An antibody binding this site on bacterial thioredoxin faced a problem of mixed chemistry. Arginines, histidines and serines lay beside an isoleucine and a tryptophan, so it had to cover nonpolar surface while accommodating charges and hydrogen-bonding groups. All structures and binding outcomes here came from prediction, not experiment.

Target sequence: MTNEGEKEFPKSFNRLIKESDKPVLVDFFATWCKPCNAVSPTIKKLAKEYKGRILTIKIDIDVKRHVQSRYHVISVPTIMLFWKGEELLRISGAQSYEHYKEQIELHLPKE

Starting antibody variable domains: VH: DVQLQESGPGLVKPSQSLSLTCTVTGYSTTGRYFENWIRQFPGNELEWMGYISEEGNPSYNPSLKSRISITRDTSKNQFFLQLNPVTTEDTATYYCARLEVKEGALQYWGQGTLVTVSA VL: DIKMTQSPSLMSASPGEKVTMTCSASSSSNNLYWYQQKPRSSPKPWIYLVSNLQSGVPARFSGSGSGTSYSLTISSMEAEDAATYYCQQHQGTLWTFGAGTKLEIK

Structure prediction before any mutation:
């Protein structure tokens, strides 16, 4: 359970995605989810590549039940990208690094 | 080992309200789920009507949003469909179904209940 | 609005034949599912997220596709495979079923 930022995150997920000065990439996972474990190295690679441009976090759906319910996460893994509180991207299932990167680049705000 | 059972009247008059109950028994292995209502028309077309999350957050098919309400009673392991008003076009077999948050599929279905809307 | 088109609406196959049916969506998404329904029974989950078989589904079934075009394939038809198959897609909170492909045994 690793936070990618150097500063302490807000306690509320809703506040984090609204107030972040960078787009927020969220990896929704569960400890019992084998595909989540298989894709974790890929998400870590993306987090490293986008350091400074994207804030990457992981959400354990068993720990943050309210977040899972409120954002309608129906499967794991689910990767979501948020900017200014808005959902820009939602990818269900484990995918290749190339697929994730392509989709992130397509939906990342310009600048 | 999760079982769902629909109950409610099988005949409803036009312009009145359709109310159905789904009773859930058994144990969820993930503990995260969305409870759904789906209907199947004569001619076998399936339509997703809506769901409610374990915390009570509903989401509805936009085609039904002015007429539908889905609620739950966690103390009785039940959730409910209300469709008001109904017309003969609402005649269908109504299923309740549970999505277990893992694969994202409608994993468990009730056996369905036929509701006929007729004068 | 997502429209799902399944093809064919009806097909027959002899035991041992390869069967392929298709599902086209108006919007690309990997949130595509297949359900099997036999007469007088509720639908059963069959394939999730395009290509993953539900537990208990025979290995002769497979799912494939990307973008707007998806397929369910049975490598060798068996009598128990006669059923109607529905595809289903969702984007966020919008859920849509296809009209179904009825598969009969010859």
């Amino acid at each position: 359970m690793t936070n990618e930022g150097e500063k302490e995150f807000p306690k509320s997920f809703n506040r984090l995605i609204k107030e972040s000065d960078k787009p927020v990439l969220v990896d929704f996972f569960a400890t019992w989810c084998k595909p989540c474990n298989a894709v974790s190295p890929t998400i870590k690679k993306l987090a490293k590549e986008y350091k400074g441009r994207i804030l990457t976090i992981k959400i354990d759906i068993d720990v943050k039940r309210h977040v899972q319910s409120r954002y309608h996460v129906i499967s794991v893994p689910t990767i979501m990208l948020f900017w200014k509180g808005e959902e820009l991207l939602r990818i269900s299932g484990a995918q290749s690094y190339e697929h994730y990167k392509e989709q992130i680049e397509l939906h990342l705000p310009k600048e | 080992d999760v079982q769902l059972q629909e109950s409610g009247p099988g005949l409803v008059k036009p312009s009145q309200s359709l109310s159905l109950t789904c009773t859930v028994t058994g144990y969820s292995t993930t503990g995260r789920y969305f409870e759904n209502w789906i209907r199947q028309f004569p001619g076998n077309e399936l339509e997703w009507m809506g769901y409610i999350s374990e915390e009570g957050n509903p989401s509805y098919n936009p085609s039904l949003k002015s007429r539908i309400s889905i609620t739950r009673d966690t103390s009785k392991n039940q959730f409910f469909l209300q469709l008001n008003p109904v017309t003969t076009e609402d005649t269908a077999t109504y299923y309740c179904a549970r999505l277990e948050v893992k694969e994202g599929a409608l994993q468990y279905w009730g056996q369905g209940t036929l509701v006929t809307v007729s004068a | 609005d997502i429209k799902m088109t399944q093809s064919p609406s009806l097909m027959s196959a002899s035991p041992g034949e390869k069967v392929t049916m298709t599902c086209s969506a108006s919007s690309s998404s990997n949130n595509l599912y297949w359900y099997q329904q036999k007469p007088r029974s509720s639908p059963k989950p069959w394939i999730y997220l395009v290509s993953n078989l539900q537990s208990g589904v025979p290995a002769r079934f497979s799912g494939s596709g990307s973008g707007t075009s998806y397929s369910l394939t049975i490598s060798s038809m068996e009598a128990e495979d006669a059923a109607t198959y529905y595809c289903q897609q969702h984007q966020g909170t919008l859920w849509t079923f296809g009209a179904g492909t009825k598969l009969e045994i010859k």

Residues are numbered sequentially along each chain. Each design was made from and compared with the parent, the best antibody up to that point.

## Design 1

With heavy-chain R32→D + K102→P, predicted binding was sharply reduced. In CDR-H1, R32 had lain against the like-charged target R65, while K102 in CDR-H3 had touched target W32. The new complex could not be modelled reliably, so neither substitution could be singled out, and the starting antibody remained the parent.

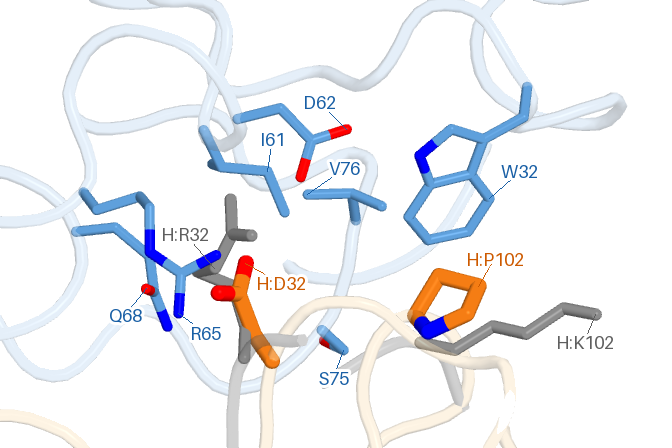
Heavy-chain R32→D + K102→P near target W32 and R65, with old side chains in gray, new ones in orange and target residues in blue. The close-ups each come from a single predicted structure, whose polar contacts are dashed; a bond that most other predictions lack is treated as absent in the text.

## Design 2

Heavy-chain S53→N left predicted binding unchanged. Asparagine preserved this CDR-H2 position's hydrogen bond to target S69, apparently serving as well as serine. A new backbone hydrogen bond between heavy-chain K102 and target I74 brought no evident gain, and the parent stayed.

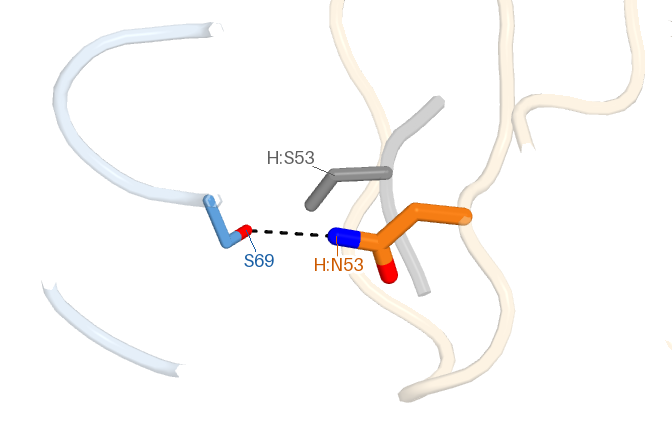
Heavy-chain S53→N beside target S69.

## Design 3

Heavy-chain S53→G also made no appreciable difference to predicted binding and was not kept. Glycine lost the hydrogen bond and only grazed target S69, suggesting that the bond contributed little.

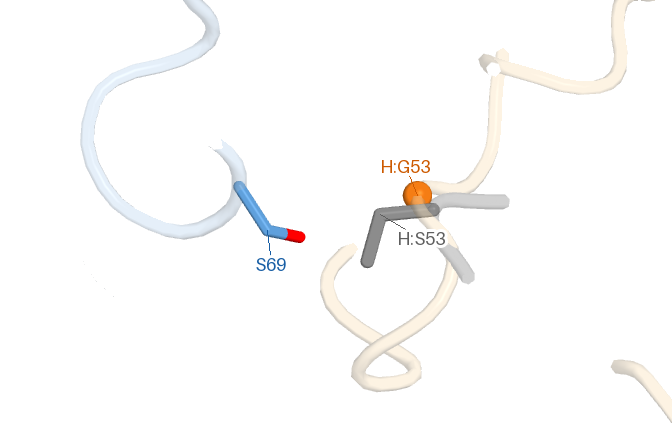
Heavy-chain S53→G beside target S69.

## Design 4

Heavy-chain R32→L improved predicted binding. Leucine removed the positive charge beside target R65 and nestled against target I61, R65 and Q68. It probably relieved repulsion while exploiting the hydrocarbon portions of these side chains. Heavy-chain F34 and Y51 also gained contacts, although light-chain N31 lost its hydrogen bond to target S92. This design became the parent.

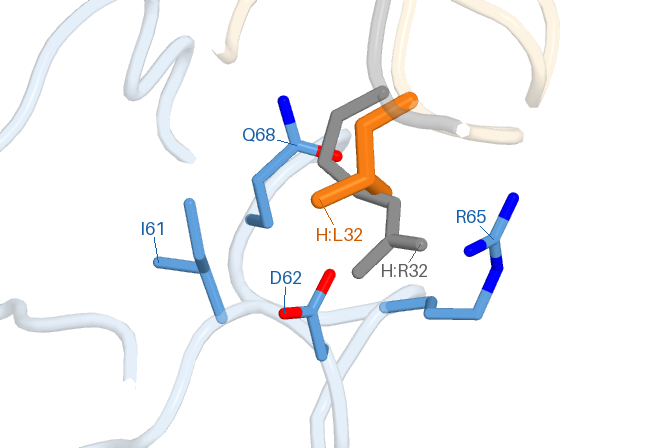
Heavy-chain R32→L among target I61, D62, R65 and Q68.

## Design 5

Heavy-chain G31→K + S53→D was expected to hurt binding severely. In CDR-H1, G31 had made a backbone hydrogen bond to target R65, which lysine merely brushed. Aspartate still bonded to target S69, but the antibody shifted, and heavy-chain F34 and Y51 lost their recently gained contacts. Either substitution could have been responsible, and both were dropped.

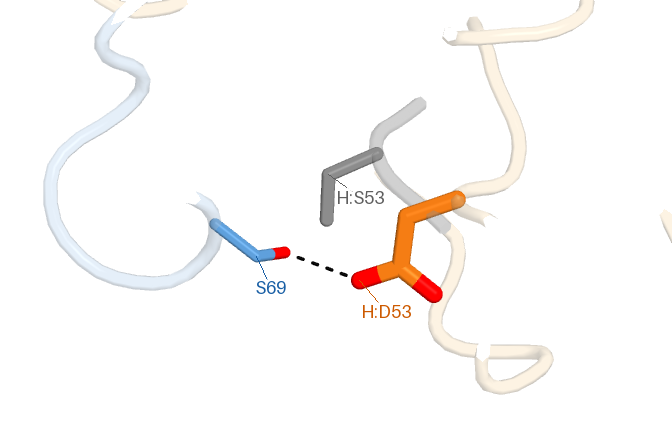
Heavy-chain S53→D beside target S69.

## Design 6

For heavy-chain E54→Q + light-chain N31→L, predicted binding was improved. Glutamine gave up a CDR-H2 salt bridge to target R65, leaving only faint contacts. In CDR-L1, leucine rested against target S92, which asparagine had only skimmed. Better packing may have outweighed the lost ion pair, but neither substitution was tested alone. Both passed into the new parent.

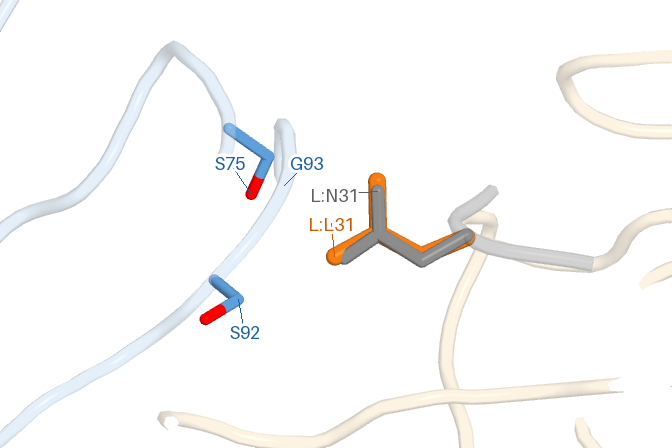
Light-chain N31→L near target S75, S92 and G93.

## Design 7

Light-chain T93→D reduced predicted binding and was discarded. Threonine in CDR-L3 had sat against target H72, whereas aspartate hardly reached H72 or target R90. Hydrogen bonds from heavy-chain Y51 to target H72 and from light-chain H90 to target S75 also disappeared. The aspartate seemed to sacrifice packing without gaining a salt bridge.

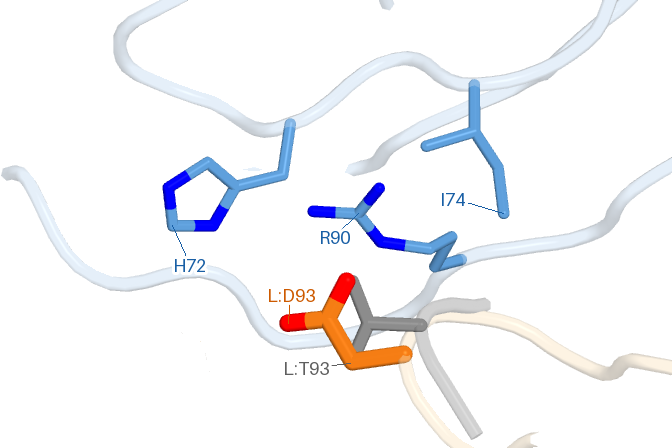
Light-chain T93→D near target H72, I74 and R90.

## Design 8

Heavy-chain T30→V + N57→L was expected to hurt binding. The CDR-H1 backbone hydrogen bond from position 30 to target R65 vanished. In CDR-H2, leucine exchanged asparagine's hydrogen bond to target S69 for packing against target F9, S69 and R70. The antibody also moved, further obscuring each substitution's part, and the parent stayed.

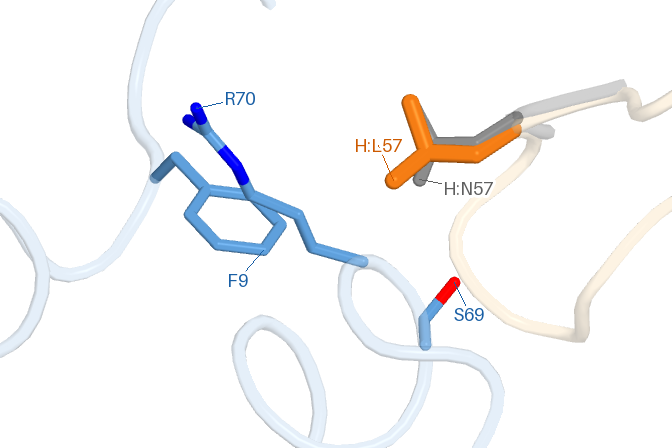
Heavy-chain N57→L near target F9, S69 and R70, with the old binder overlaid on the new pose.

## Design 9

With heavy-chain L32→E + light-chain N30→K, predicted binding fell steeply, and neither was kept. Leucine had fitted against target I61, R65 and Q68, while asparagine in CDR-L1 had only grazed target G93 and A94. No trustworthy binding mode emerged. As in design 1, an acid at heavy-chain 32 accompanied a large loss, but again alongside another substitution.

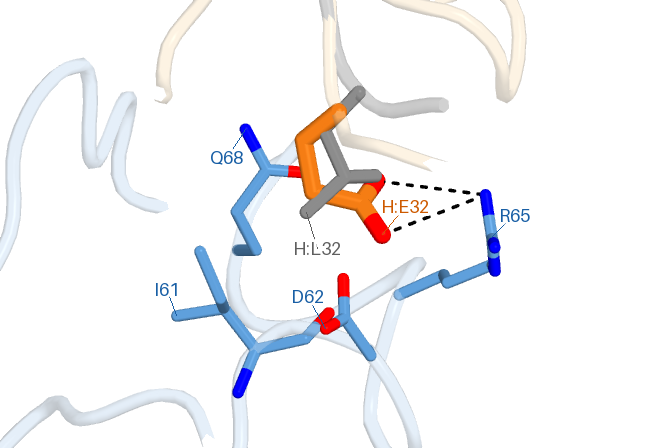
Heavy-chain L32→E near target I61, D62, R65 and Q68.

## Design 10

Heavy-chain F34→W greatly reduced predicted binding, so the parent stayed. Phenylalanine in CDR-H1 had contacted target Q68, H72, V73 and I74. Tryptophan reached target S69 instead of V73, the antibody shifted, and heavy-chain T30, L32 and Y51 each lost a contact, though others appeared. The larger ring probably did not fit the original arrangement.

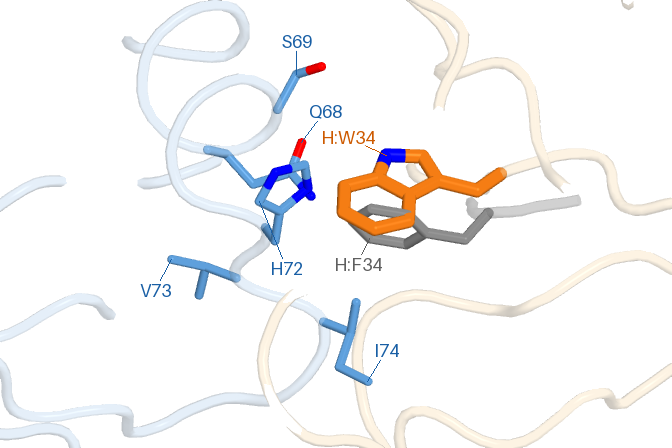
Heavy-chain F34→W among target Q68, S69, H72, V73 and I74.

## Design 11

After heavy-chain E55→T, predicted binding was unchanged. Glutamate in CDR-H2 had hydrogen-bonded to target H66. Threonine bonded to target S69 instead, while heavy-chain N57 lost its own bond there. The polar contacts seemed to trade about evenly, and glutamate was retained.

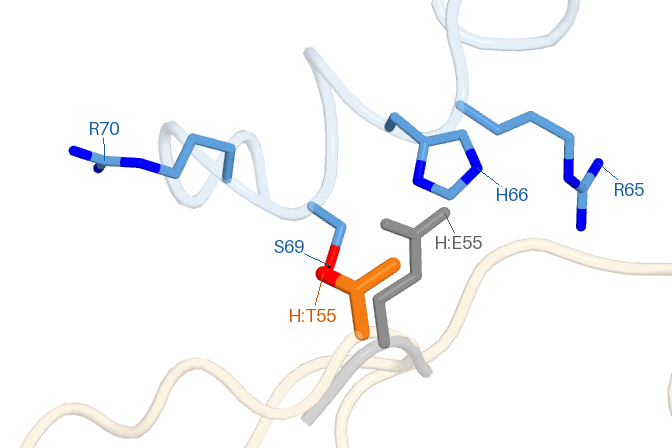
Heavy-chain E55→T near target H66 and S69.

## Design 12

Heavy-chain N57→Y was expected to help binding. Tyrosine gave up the hydrogen bond to target S69 but lay across target H66, S69 and R70. A broad aromatic face plausibly suited histidine and arginine, both of which have flat groups that can stack. Heavy-chain G31 also gained a backbone hydrogen bond to target R65, while light-chain H90 lost its bond to target S75. This design became the parent.

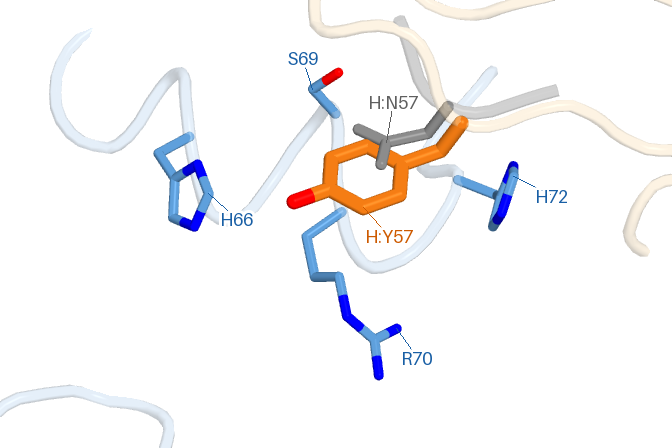
Heavy-chain N57→Y beside target H66, S69 and R70.

## Design 13

Heavy-chain G31→W caused a large drop in predicted binding and was discarded. Tryptophan reached target W32, but the backbone hydrogen bonds from heavy-chain positions 30 and 31 to target R65 both disappeared. Glycine may have allowed a loop shape or close approach that a side chain prevented.

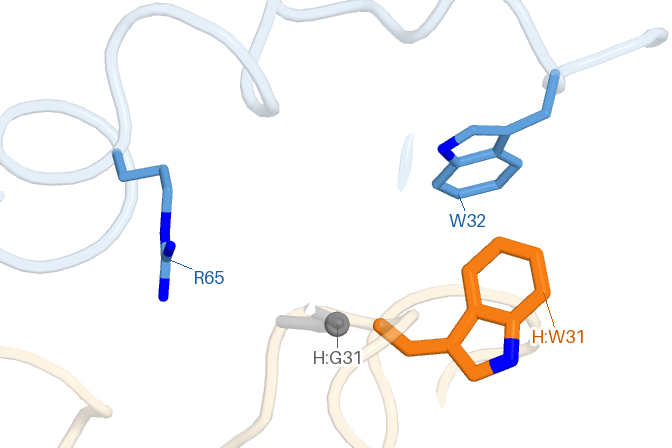
Heavy-chain G31→W near target W32 and R65.

## Design 14

Heavy-chain S53→R was expected to hurt binding badly, and the parent stayed. Serine had bonded to target S69, but arginine found no lasting partner. The antibody shifted and lost both CDR-H1 backbone bonds to target R65. Since glycine and asparagine had been tolerated, arginine's bulk or charge was a likelier cause than the missing serine bond.

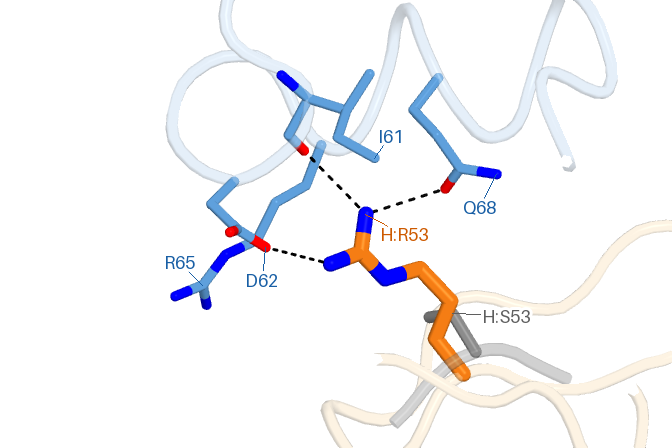
Heavy-chain S53→R near target R65 and Q68, with the old binder overlaid on the new pose.

## Design 15

With heavy-chain F34→I, predicted binding was reduced. Isoleucine kept contact with target I74 but lost target H72 and V73, and heavy-chain G31 lost its bond to target R65. Together with design 10, this suggested that phenylalanine's size and shape mattered beyond hydrophobicity. It was retained.

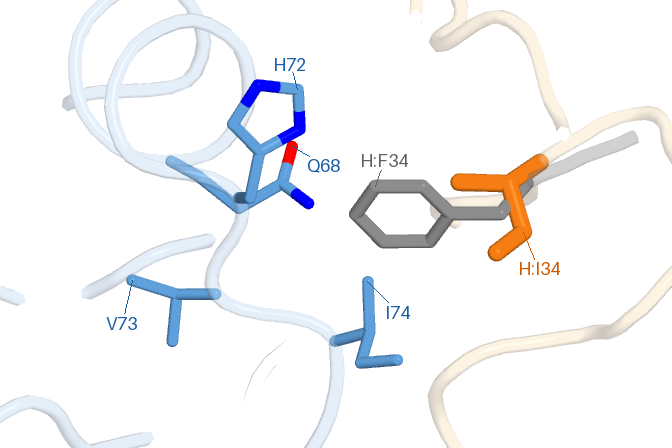
Heavy-chain F34→I near target H72, V73 and I74.

## Design 16

Heavy-chain G31→D + V101→N strongly reduced predicted binding, and both were dropped. Aspartate formed a salt bridge with target R65, but both CDR-H1 backbone bonds to it were lost. In CDR-H3, asparagine kept valine's contact with target I74 and added hydrogen bonds to target Q68 and the backbone of V73 and I74. The new polar contacts may not have repaid the cost of shedding water, or losing glycine may have sufficed.

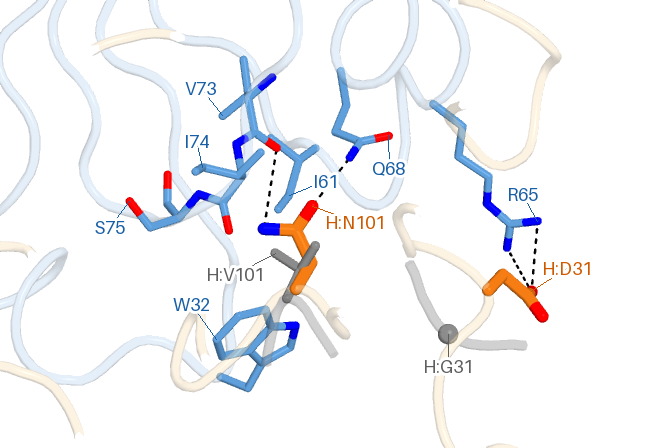
Heavy-chain G31→D + V101→N near target R65, Q68, V73 and I74.

## Design 17

Heavy-chain E55→D + light-chain V50→I left predicted binding essentially unchanged, and the parent stayed. The shorter acid touched target S69 but lost target H66, again suggesting that this hydrogen bond was dispensable. Neither side chain at the CDR-L2 position consistently reached the target.

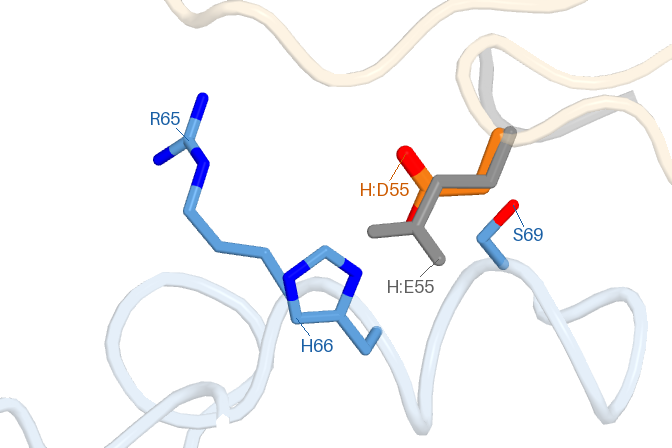
Heavy-chain E55→D near target H66 and S69.

## Design 18

Following heavy-chain L32→I, predicted binding held steady. Isoleucine met the same target residues, I61, D62, R65 and Q68, although heavy-chain G31 lost its bond to R65. Either branching pattern seemed to suit this patch, and leucine was retained.

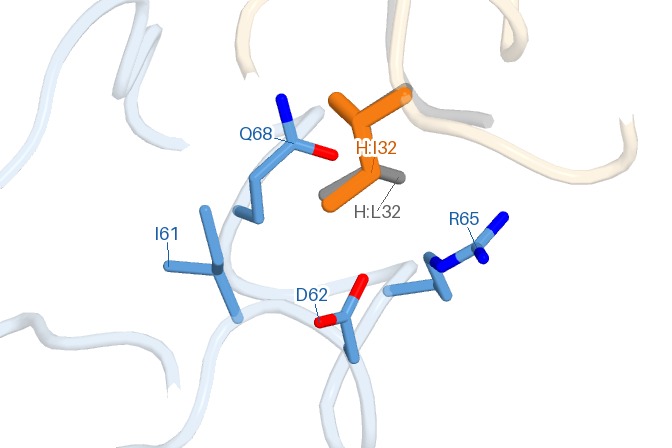
Heavy-chain L32→I among target I61, D62, R65 and Q68.

## What the predictions favored

Design 12 was the best overall, with a confidently modelled interface and predicted binding far better than at the start. It carried heavy-chain R32→L + E54→Q + N57→Y and light-chain N31→L.

Final sequences: VH: DVQLQESGPGLVKPSQSLSLTCTVTGYSTTGLYFENWIRQFPGNELEWMGYISQEGYPSYNPSLKSRISITRDTSKNQFFLQLNPVTTEDTATYYCARLEVKEGALQYWGQGTLVTVSA VL: DIKMTQSPSLMSASPGEKVTMTCSASSSSNLLYWYQQKPRSSPKPWIYLVSNLQSGVPARFSGSGSGTSYSLTISSMEAEDAATYYCQQHQGTLWTFGAGTKLEIK

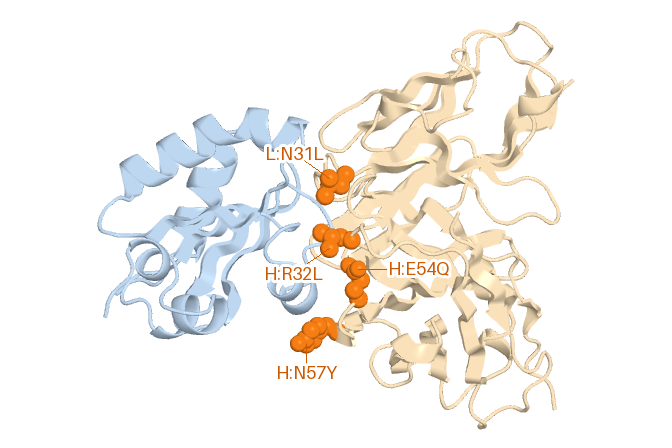
The final complex, with the target in pale blue, the binder in pale orange and side chains differing from the start as orange spheres.

The predictions favored uncharged packing, even against polar parts of this target. Leucine or isoleucine suited heavy-chain 32 beside target I61 and R65, and tyrosine suited heavy-chain 57 across target H66, S69 and R70. Heavy-chain 34 preferred phenylalanine against target H72, V73 and I74. Heavy-chain Y51 and V101 and light-chain H90 and W95 also surrounded target I74, while light-chain 93 did better with threonine than aspartate beside target H72. Heavy-chain Q54 and light-chain L31 were supported only as a pair.

Glycine was favored at heavy-chain 31, where the loop backbone bonded to target R65. Heavy-chain 53 accepted small neutral residues, and 55 accepted several polar ones. The predictions argued against bulk at heavy-chain 31 or 53, arginine at 32, and a larger or smaller side chain at 34. No design that introduced a new charge improved predicted binding, even when a salt bridge formed.